# Side-chain substitutions in a minibinder against a DUF1826 protein

The target was a DUF1826 domain-containing protein from *Rhizorhabdus*.

Target sequence: MAPVLSIAPAALSPPVARGSSEAVLSTITDQDVQLALWQRPRPFALAPLDRLDPASIADIDVEIAVAALCDGVARAIDDAGPGYAPVRTALIAEVAARATGFAALFPAPCLRLRLEVVQTNACWKFHMDYVRARLIATLSGRGTEWCLADRTDPIERMTAGEVAIFKGHMLVDEPRILHRSPPIDGSGETRLLLAIDPVTPDRHQIA

Starting binder sequence: MALFDPYRDDDEVFPDADYDLEPGELVEALFPDDRDRRSEIETLRVLNVVPGEYFFLYGDGSVYVVPARYVRRA

Here is the predicted structure of the unmutated complex.
Amino acid sequence: MAPVLSIAPAALSPPVARGSSEAVLSTITDQDVQLALWQRPRPFALAPLDRLDPASIADIDVEIAVAALCDGVARAIDDAGPGYAPVRTALIAEVAARATGFAALFPAPCLRLRLEVVQTNACWKFHMDYVRARLIATLSGRGTEWCLADRTDPIERMTAGEVAIFKGHMLVDEPRILHRSPPIDGSGETRLLLAIDPVTPDRHQIA
Amino acid sequence: MALFDPYRDDDEVFPDADYDLEPGELVEALFPDDRDRRSEIETLRVLNVVPGEYFFLYGDGSVYVVPARYVRRA
């Protein structure tokens, strides 16, 4: 037992919550949690993504109304090209499940859904996004790296299939968790990155 | 132990860092070579300052934590 006096200030909660259950993602609503990390194996039905031809698909970057989320996800994946055909059902199911759960945690009229084929070191600097929160999952390839902002601990790396929700600067004044893309430029590797943000339309668009 | 960040403790890059910088000001921040990447200088806005240690800088939808010696007034 650590010798702590009863009058000591309340200890800060760890800025990261991780666990093997999807329920861990809901801990992101705790004030002191800046990263919720669901540590799981990738759903087996998504394994064919590892052999995806990058030339057969376009990046997805769309805004989807939460009220029409499932149809919007299916349409976005179908619009990206024929390369997703072998995993279409599984991919739609996974992305829709992640988007639905995220929308419940961060209410907004719309979500920004990105599904990107990454072959470069884009976003290589450790950072926090200027959003309310962002769901990040690497569906194929090397996972997102993260660290404590004071860097007292080693750089951590997510694995394919794991799901993170990172709070953004709209909710966090002092970043304690930072993240980045792993260094894959020149390696011949491809990453498939899922990112989901809550979106509020600009209220000044009355005219 | 993994390094705090890729910022090496070689020569100071901006030895006379301006700690009178206020939130909203434009600065240049150096991001040194990290593994397989070239160093870059970015123009960013000050969000906050930890005196003598770090700047919280904003640009391109992101917030960065940059040691003070790698930041100068734009």
């Amino acid at each position: 037992m650590a010798p702590v006096l009863s009058i000591a200030p309340a200890a800060l909660s760890p800025p990261v919550a991780r666990g093997s259950s999807e329920a861990v993602l809901s801990t992101i609503t705790d004030q002191d949690v800046q990263l919720a990390l669901w540590q799981r194996p990738r759903p087996f039905a998504l394994a064919p993504l590892d052999r995806l031809d990058p030339a057969s698909i376009a990046d997805i970057d769309v805004e989807i109304a939460v009220a029409a989320l499932c149809d919007g996800v299916a349409r976005a994946i179908d619009d990206a090209g024929p390369g997703y055909a072998p995993v279409r059902t599984a991919l739609i199911a996974e992305v829709a499940a992640r988007a639905t759960g995220f929308a419940a945690l961060f209410p907004a009229p719309c979500l920004r859904l990105r599904l990107e084929v990454v072959q470069t070191n884009a976003c290589w600097k450790f950072h926090m996004d200027y959003v309310r929160a962002r769901l990040i999952a690497t569906l194929s390839g090397r996972g997102t790296e993260w660290c404590l902002a004071d860097r007292t601990d080693p750089i951590e790396r997510m694995t394919a299939g794991e799901v993170a929700i990172f709070k953004g600067h709209m909710l966090v004044d002092e970043p304690r968790i930072l993240h980045r893309s792993p260094p894959i430029d020149g390696s011949g590797e491809t990453r498939l990155l899922l990112a989901i943000d809550p979106v509020t339309p600009d209220r000044h668009q009355i005219a | 132990m993994a390094l705090f960040d890729p910022y090496r403790d070689d020569d100071e890059v901006f030895p006379d860092a301006d700690y009178d910088l206020e939130p909203g000001e434009l600065v240049e921040a150096l991001f040194p070579d990290d593994r397989d990447r070239r160093s870059e200088i970015e123009t960013l806005r000050v969000l906050n300052v930890v005196p003598g240690e770090y700047f919280f800088l904003y640009g391109d939808g992101s917030v960065y934590v940059v040691p003070a010696r790698y930041v100068r007034r734009a």

All structures and effects on binding were computed rather than measured, with each outcome reflecting how favorably a modelled interface was judged.

## 1. V63Y+V65I

The V63Y+V65I variant was predicted to weaken binding greatly and was discarded. In the binder's fourth strand, Val63 had formed a backbone hydrogen bond with target Met128 and rested against Tyr130 and His169, while binder Val65 met target Leu178. The variant could not be placed reliably on the target. Larger side chains may have crowded this strand pairing, although the two effects could not be separated.

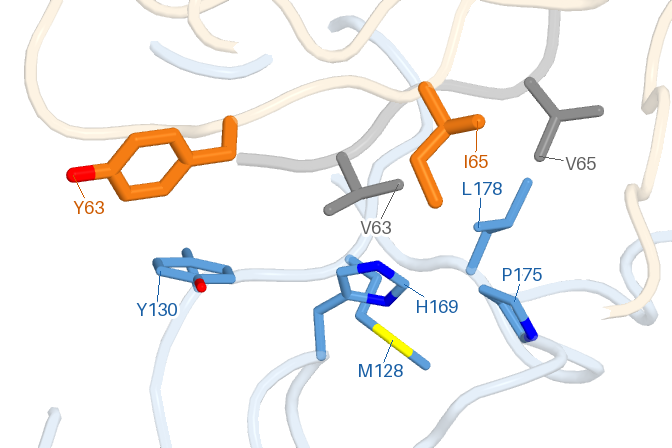
V63Y+V65I near target Met128, Tyr130, His169 and Leu178, with old side chains in gray, new ones in orange and target residues in blue. In every panel, a dashed line is a polar contact in that particular model; the description keeps to bonds found in a majority of the models.

## 2. F4W+R37M+S62T+V63H

Predicted affinity fell sharply with F4W+R37M+S62T+V63H, and the parent sequence was retained. Besides altering Val63, the variant replaced binder Arg37, which had contacted target Asn121, Trp124 and Pro183, and binder Ser62, which had lain against target His127. Binder Phe4 had no persistent partner. No dependable binding geometry emerged, so no single substitution could be blamed.

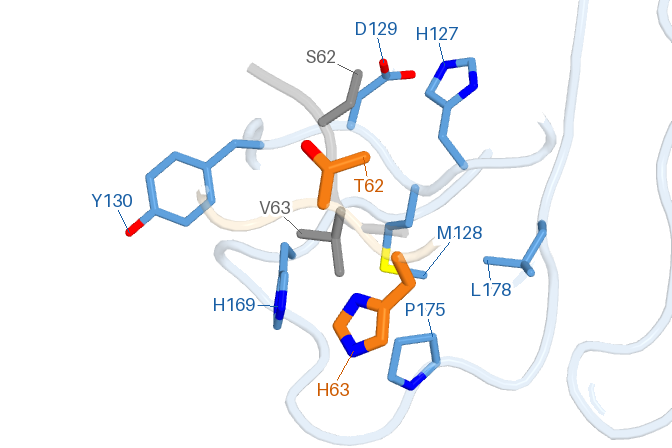
V63H and S62T beside target His127, Met128, Tyr130 and His169.

## 3. E40P+S62Q

With E40P+S62Q, predicted binding was essentially unchanged, and neither substitution was kept. In the binder's second strand, Pro40 gave up the glutamate's salt bridge to target Lys125 and most of its contact with Trp124. Binder Gln62 added a hydrogen bond to target His127, and the binder shifted, drawing its Arg37 off target Trp124. The gain may have offset the losses, or all may have mattered little.

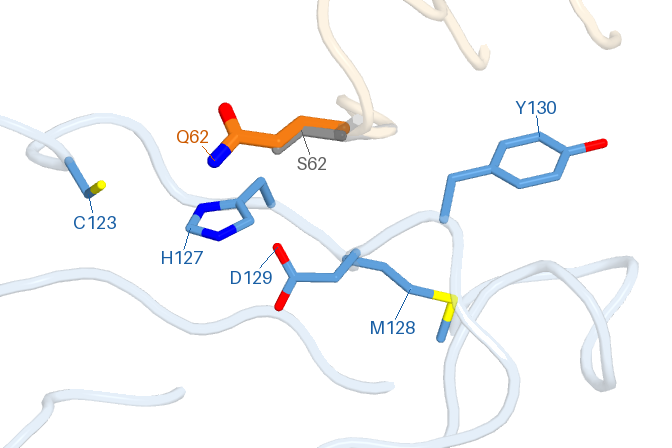
S62Q beside target Cys123, His127 and Asp129.

## 4. R35E

R35E left predicted affinity about the same and was not adopted. Arg35, in a binder loop, had formed a salt bridge with target Glu145 but also lay near the like charges of Arg157 and Arg180. The glutamate only grazed target Arg180 and Pro183, and binder Phe31 lost contact with target Trp124. This patch of mixed charge appeared to favor neither sign.

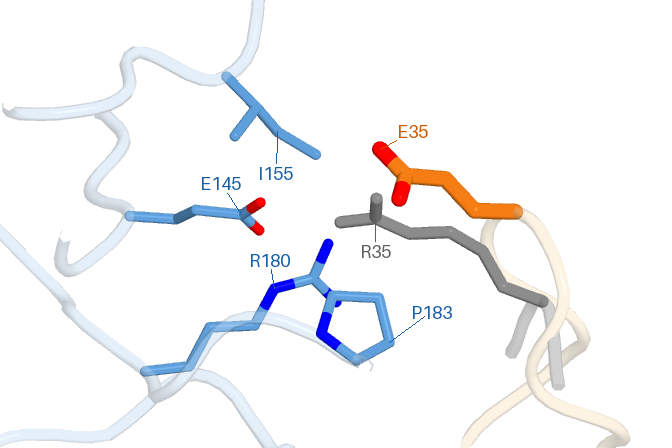
R35E among target Glu145, Arg180 and Pro183.

## 5. R35F+L47Y

Predicted binding was reduced by R35F+L47Y, so the parent sequence stood. Phenylalanine removed the charge that had paired with target Glu145, while tyrosine enlarged a second-strand binder residue that had touched target His169. The variant's placement was uncertain. Because R35E had lost the same salt bridge without evident cost, aromatic bulk at one or both positions seemed the likelier cause.

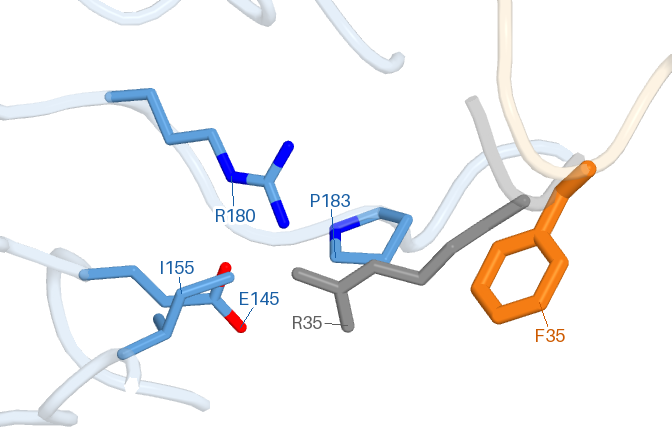
R35F near target Glu145, Arg180 and Pro183, with the variant superimposed on the parent's pose.

## 6. D5E+D34Y+E42Y+L47F

The combination D5E+D34Y+E42Y+L47F was predicted to impair binding severely and was rejected. The tyrosines replaced two salt-bridging acids: binder Asp34 had paired with target Arg180, and binder Glu42 with target Lys125. Binder Asp5 and Leu47 had met target Arg151 and His169, respectively. Loss of charge complementarity was a plausible cause, but the modelled complex was too uncertain to confirm it.

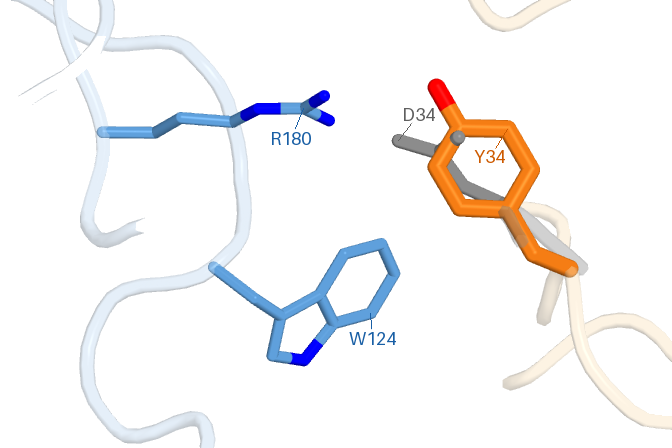
D34Y beside target Trp124 and Arg180, with the variant overlaid on the parent's pose.

## 7. V63F

On its own, V63F caused a large fall in predicted affinity and was set aside. The binder no longer adopted a well-defined position. Tyrosine, histidine and phenylalanine at binder position 63 had now all accompanied large losses. This suggested that the space against target Tyr130 and His169 suited a compact, strand-favoring valine, and that a ring disturbed the backbone pairing with Met128.

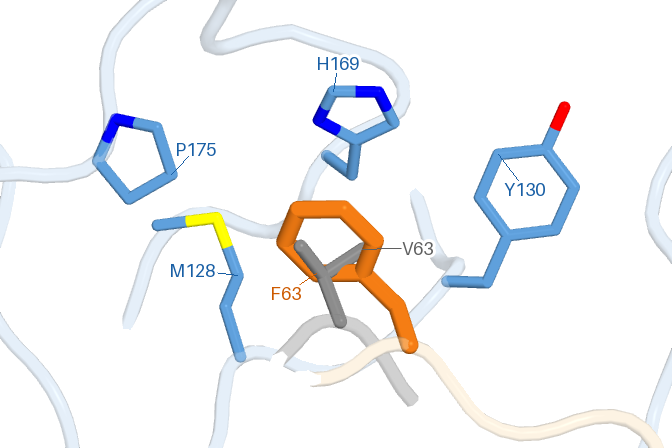
V63F beside target Met128, Tyr130, His169 and Pro175.

## 8. E42V

E42V was predicted to weaken binding and was not carried forward. From the binder's second strand, Glu42 had both lain along target Lys125 and paired with its charge. Valine could offer no salt bridge, and the variant lacked a reliable docking geometry. This single substitution pointed to a preference for an acid at this position.

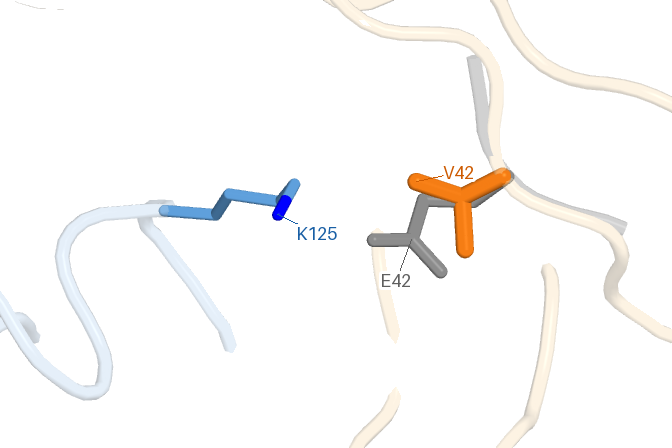
E42V opposite target Lys125, with the variant superimposed on the parent's pose.

## 9. D5A

Predicted affinity rose substantially with D5A, which became the parent sequence. In the binder's N-terminal loop, Asp5 had leaned against target Arg151. Ala5 instead contacted target Ile155 and made a backbone hydrogen bond to Thr152. A small, uncharged side chain probably let the loop settle against the target without the cost of stripping water from a carboxylate.

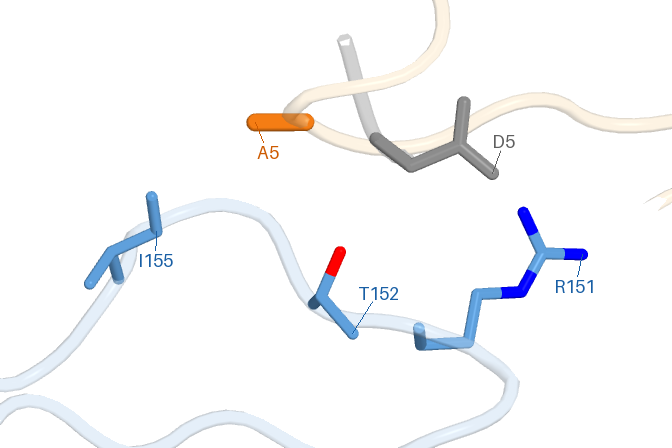
D5A near target Arg151, Thr152 and Ile155.

## 10. A5D+F31L+F55L+S62I

For A5D+F31L+F55L+S62I, predicted binding was greatly reduced, and the D5A parent was kept. The variant, which could not be positioned with confidence, undid the favorable alanine. It also removed the first-strand ring of binder Phe31 from target Trp124 and Lys125, and replaced the serine facing target His127. Binder Phe55 had no stable contact. The reversion probably contributed, though the other substitutions may have added to the loss.

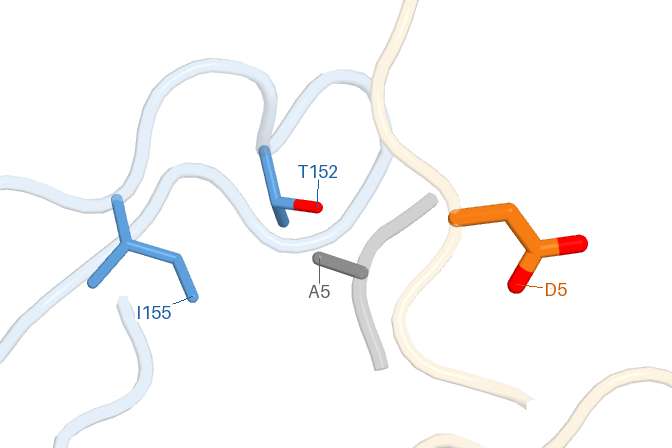
A5D near target Thr152 and Ile155, with the variant overlaid on the parent's pose.

## 11. L3R+E42D+N48K+S62K

The L3R+E42D+N48K+S62K variant was predicted to strengthen binding, and all four substitutions entered the parent sequence. Binder Lys62 reached target Cys123 as well as His127, and the shorter Asp42 preserved the salt bridge to target Lys125. From previously unengaged positions, binder Arg3 brushed target Ala149 and Asp150, and binder Lys48 brushed target Asp173.

Elsewhere, binder Ala5 gained a backbone hydrogen bond with target Ala149 while leaving Ile155, and binder Phe56 took over from Leu47 against target His169. Positive charges near target acids may have helped, but no substitution was tested alone.

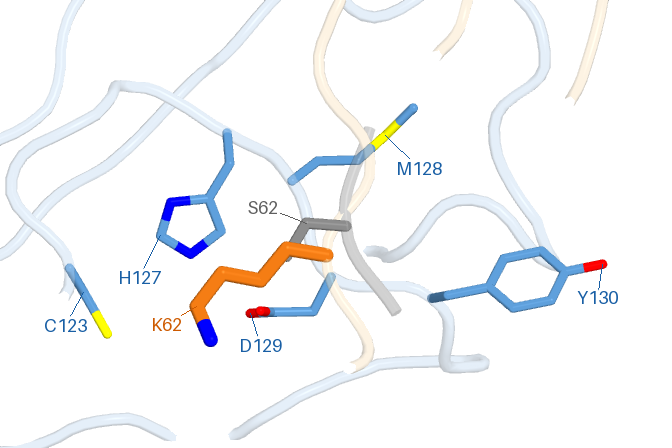
S62K beside target Cys123, His127 and Asp129.

## 12. A2I+F55Y

Predicted binding was improved by A2I+F55Y, and the pair was carried forward. Neither binder position had engaged the target consistently. Afterwards Ile2 made only glancing contact with target Asp150, Tyr55 in the third strand remained without a partner, and binder Pro6 eased away from target Phe126. The contacts did not explain the gain.

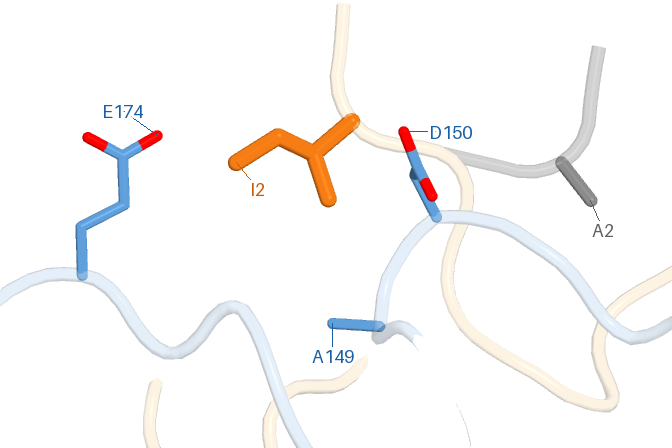
A2I near target Ala149, Asp150 and Glu174, with the previous binder superimposed on the new pose.

## 13. P6E+T43R

P6E+T43R lowered predicted affinity steeply, leaving the parent sequence in place. Binder Glu6 lay more fully against target Phe126 than the proline had, but its neighbors Phe4 and Ala5 lost their packing against target Ala149 and Thr152, respectively. Binder position 43 made no lasting contact in either form. Proline's rigidity may have held the loop in shape, although an effect of Arg43 could not be excluded.

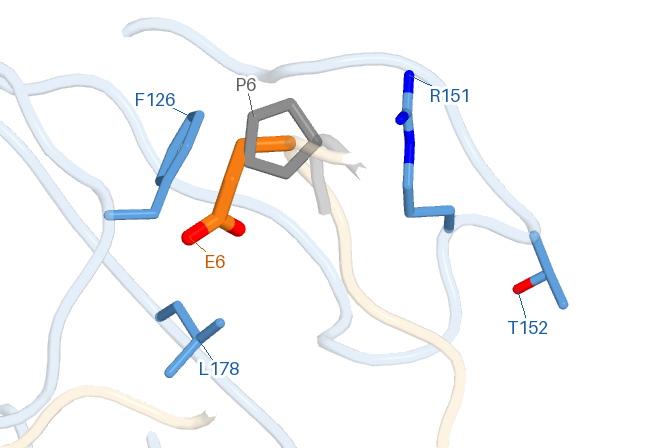
P6E near target Phe126, Arg151 and Thr152.

## 14. A5D+V13G+D42E+K48R

The A5D+V13G+D42E+K48R variant was predicted to impair binding markedly and was dropped. Binder Asp5 formed a salt bridge with target Arg151, but the alanine's backbone hydrogen bond to target Ala149 and contact with Thr152 disappeared, and the binder shifted. Binder Glu42 still paired with target Lys125, and Arg48, like the lysine in the current parent, hydrogen-bonded to the backbone of target Asp173. The new salt bridge seemed a poor exchange for close seating of the loop, though binder Gly13, which had no stable contact, may also have added flexibility.

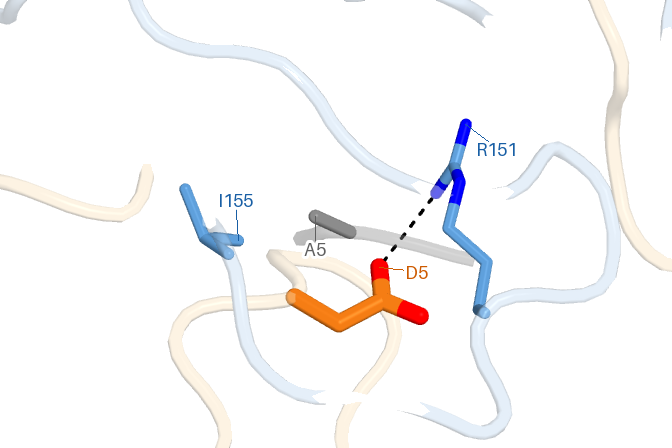
A5D near target Arg151 and Ile155, with the previous binder overlaid on the new pose.

## 15. R3L+V13G+D42P+A68L

With R3L+V13G+D42P+A68L, predicted binding was strongly reduced, and the variant was rejected. Binder Pro42 lost the link to target Lys125, while binder Asp34 and Glu40 parted from target Arg180 and Trp124, respectively. Binder Leu3 remained marginal near target Asp150, and positions 13 and 68 stayed unengaged. Removing the acid, as in E42V, and distorting its strand with proline offered a likely but unproven explanation.

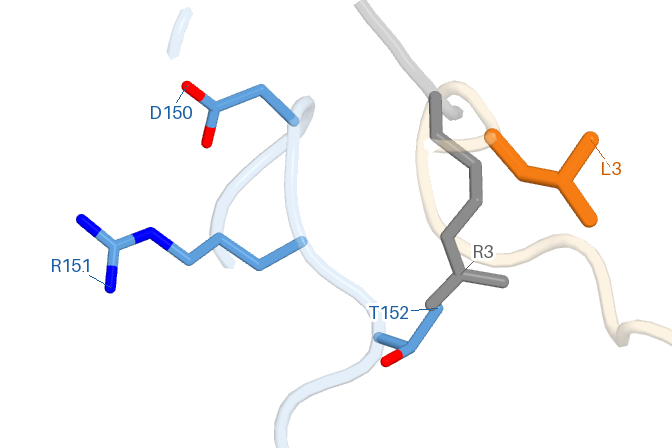
R3L near target Asp150, Arg151 and Thr152.

## The resulting design and the target's preferences

The best design was variant 12, which carried A2I+L3R+D5A+E42D+N48K+F55Y+S62K relative to the start. Its predicted binding was greatly improved, and its interface was modelled with confidence.

Final binder sequence: MIRFAPYRDDDEVFPDADYDLEPGELVEALFPDDRDRRSEIDTLRVLKVVPGEYYFLYGDGKVYVVPARYVRRA

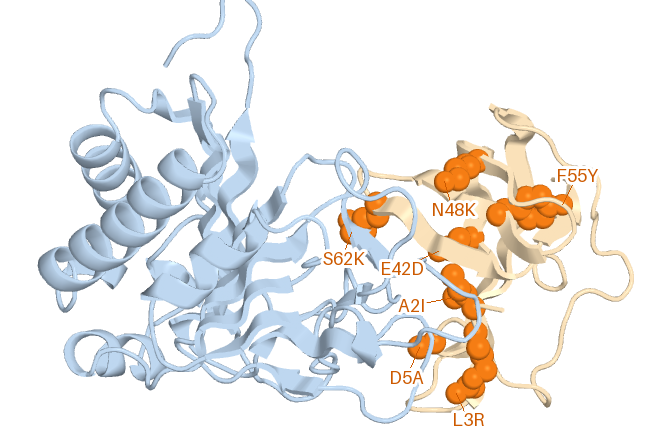
The final complex, with the target in pale blue, the binder in pale orange and side chains that differ from the start as orange spheres.

The predictions favored a binder whose Gly61 and Val63 paired with the backbone of target Tyr130 and Met128, with a compact side chain at 63. Aromatic binder residues flanked this pairing: Phe31 met target Trp124 and Lys125, Phe56 met His169 and Pro175, Tyr58 met Tyr130, and Tyr64 met Lys125 and His127, though none was varied alone. An acid at binder position 42 was preferred opposite target Lys125, and Asp34 supplied another salt bridge, to target Arg180. Binder Lys48 and Lys62 suited the surfaces at target Asp173 and His127, on evidence from a combined variant.

The clearest single gain came from a small, neutral alanine at binder position 5, in a loop that lay against target Ala149 and Thr152 and was possibly braced by its own Pro6. The predictions argued against aspartate at 5, rings at 63 and removal of the acid at 42, and more tentatively against replacing Pro6 or Asp34 or placing an aromatic residue at 47.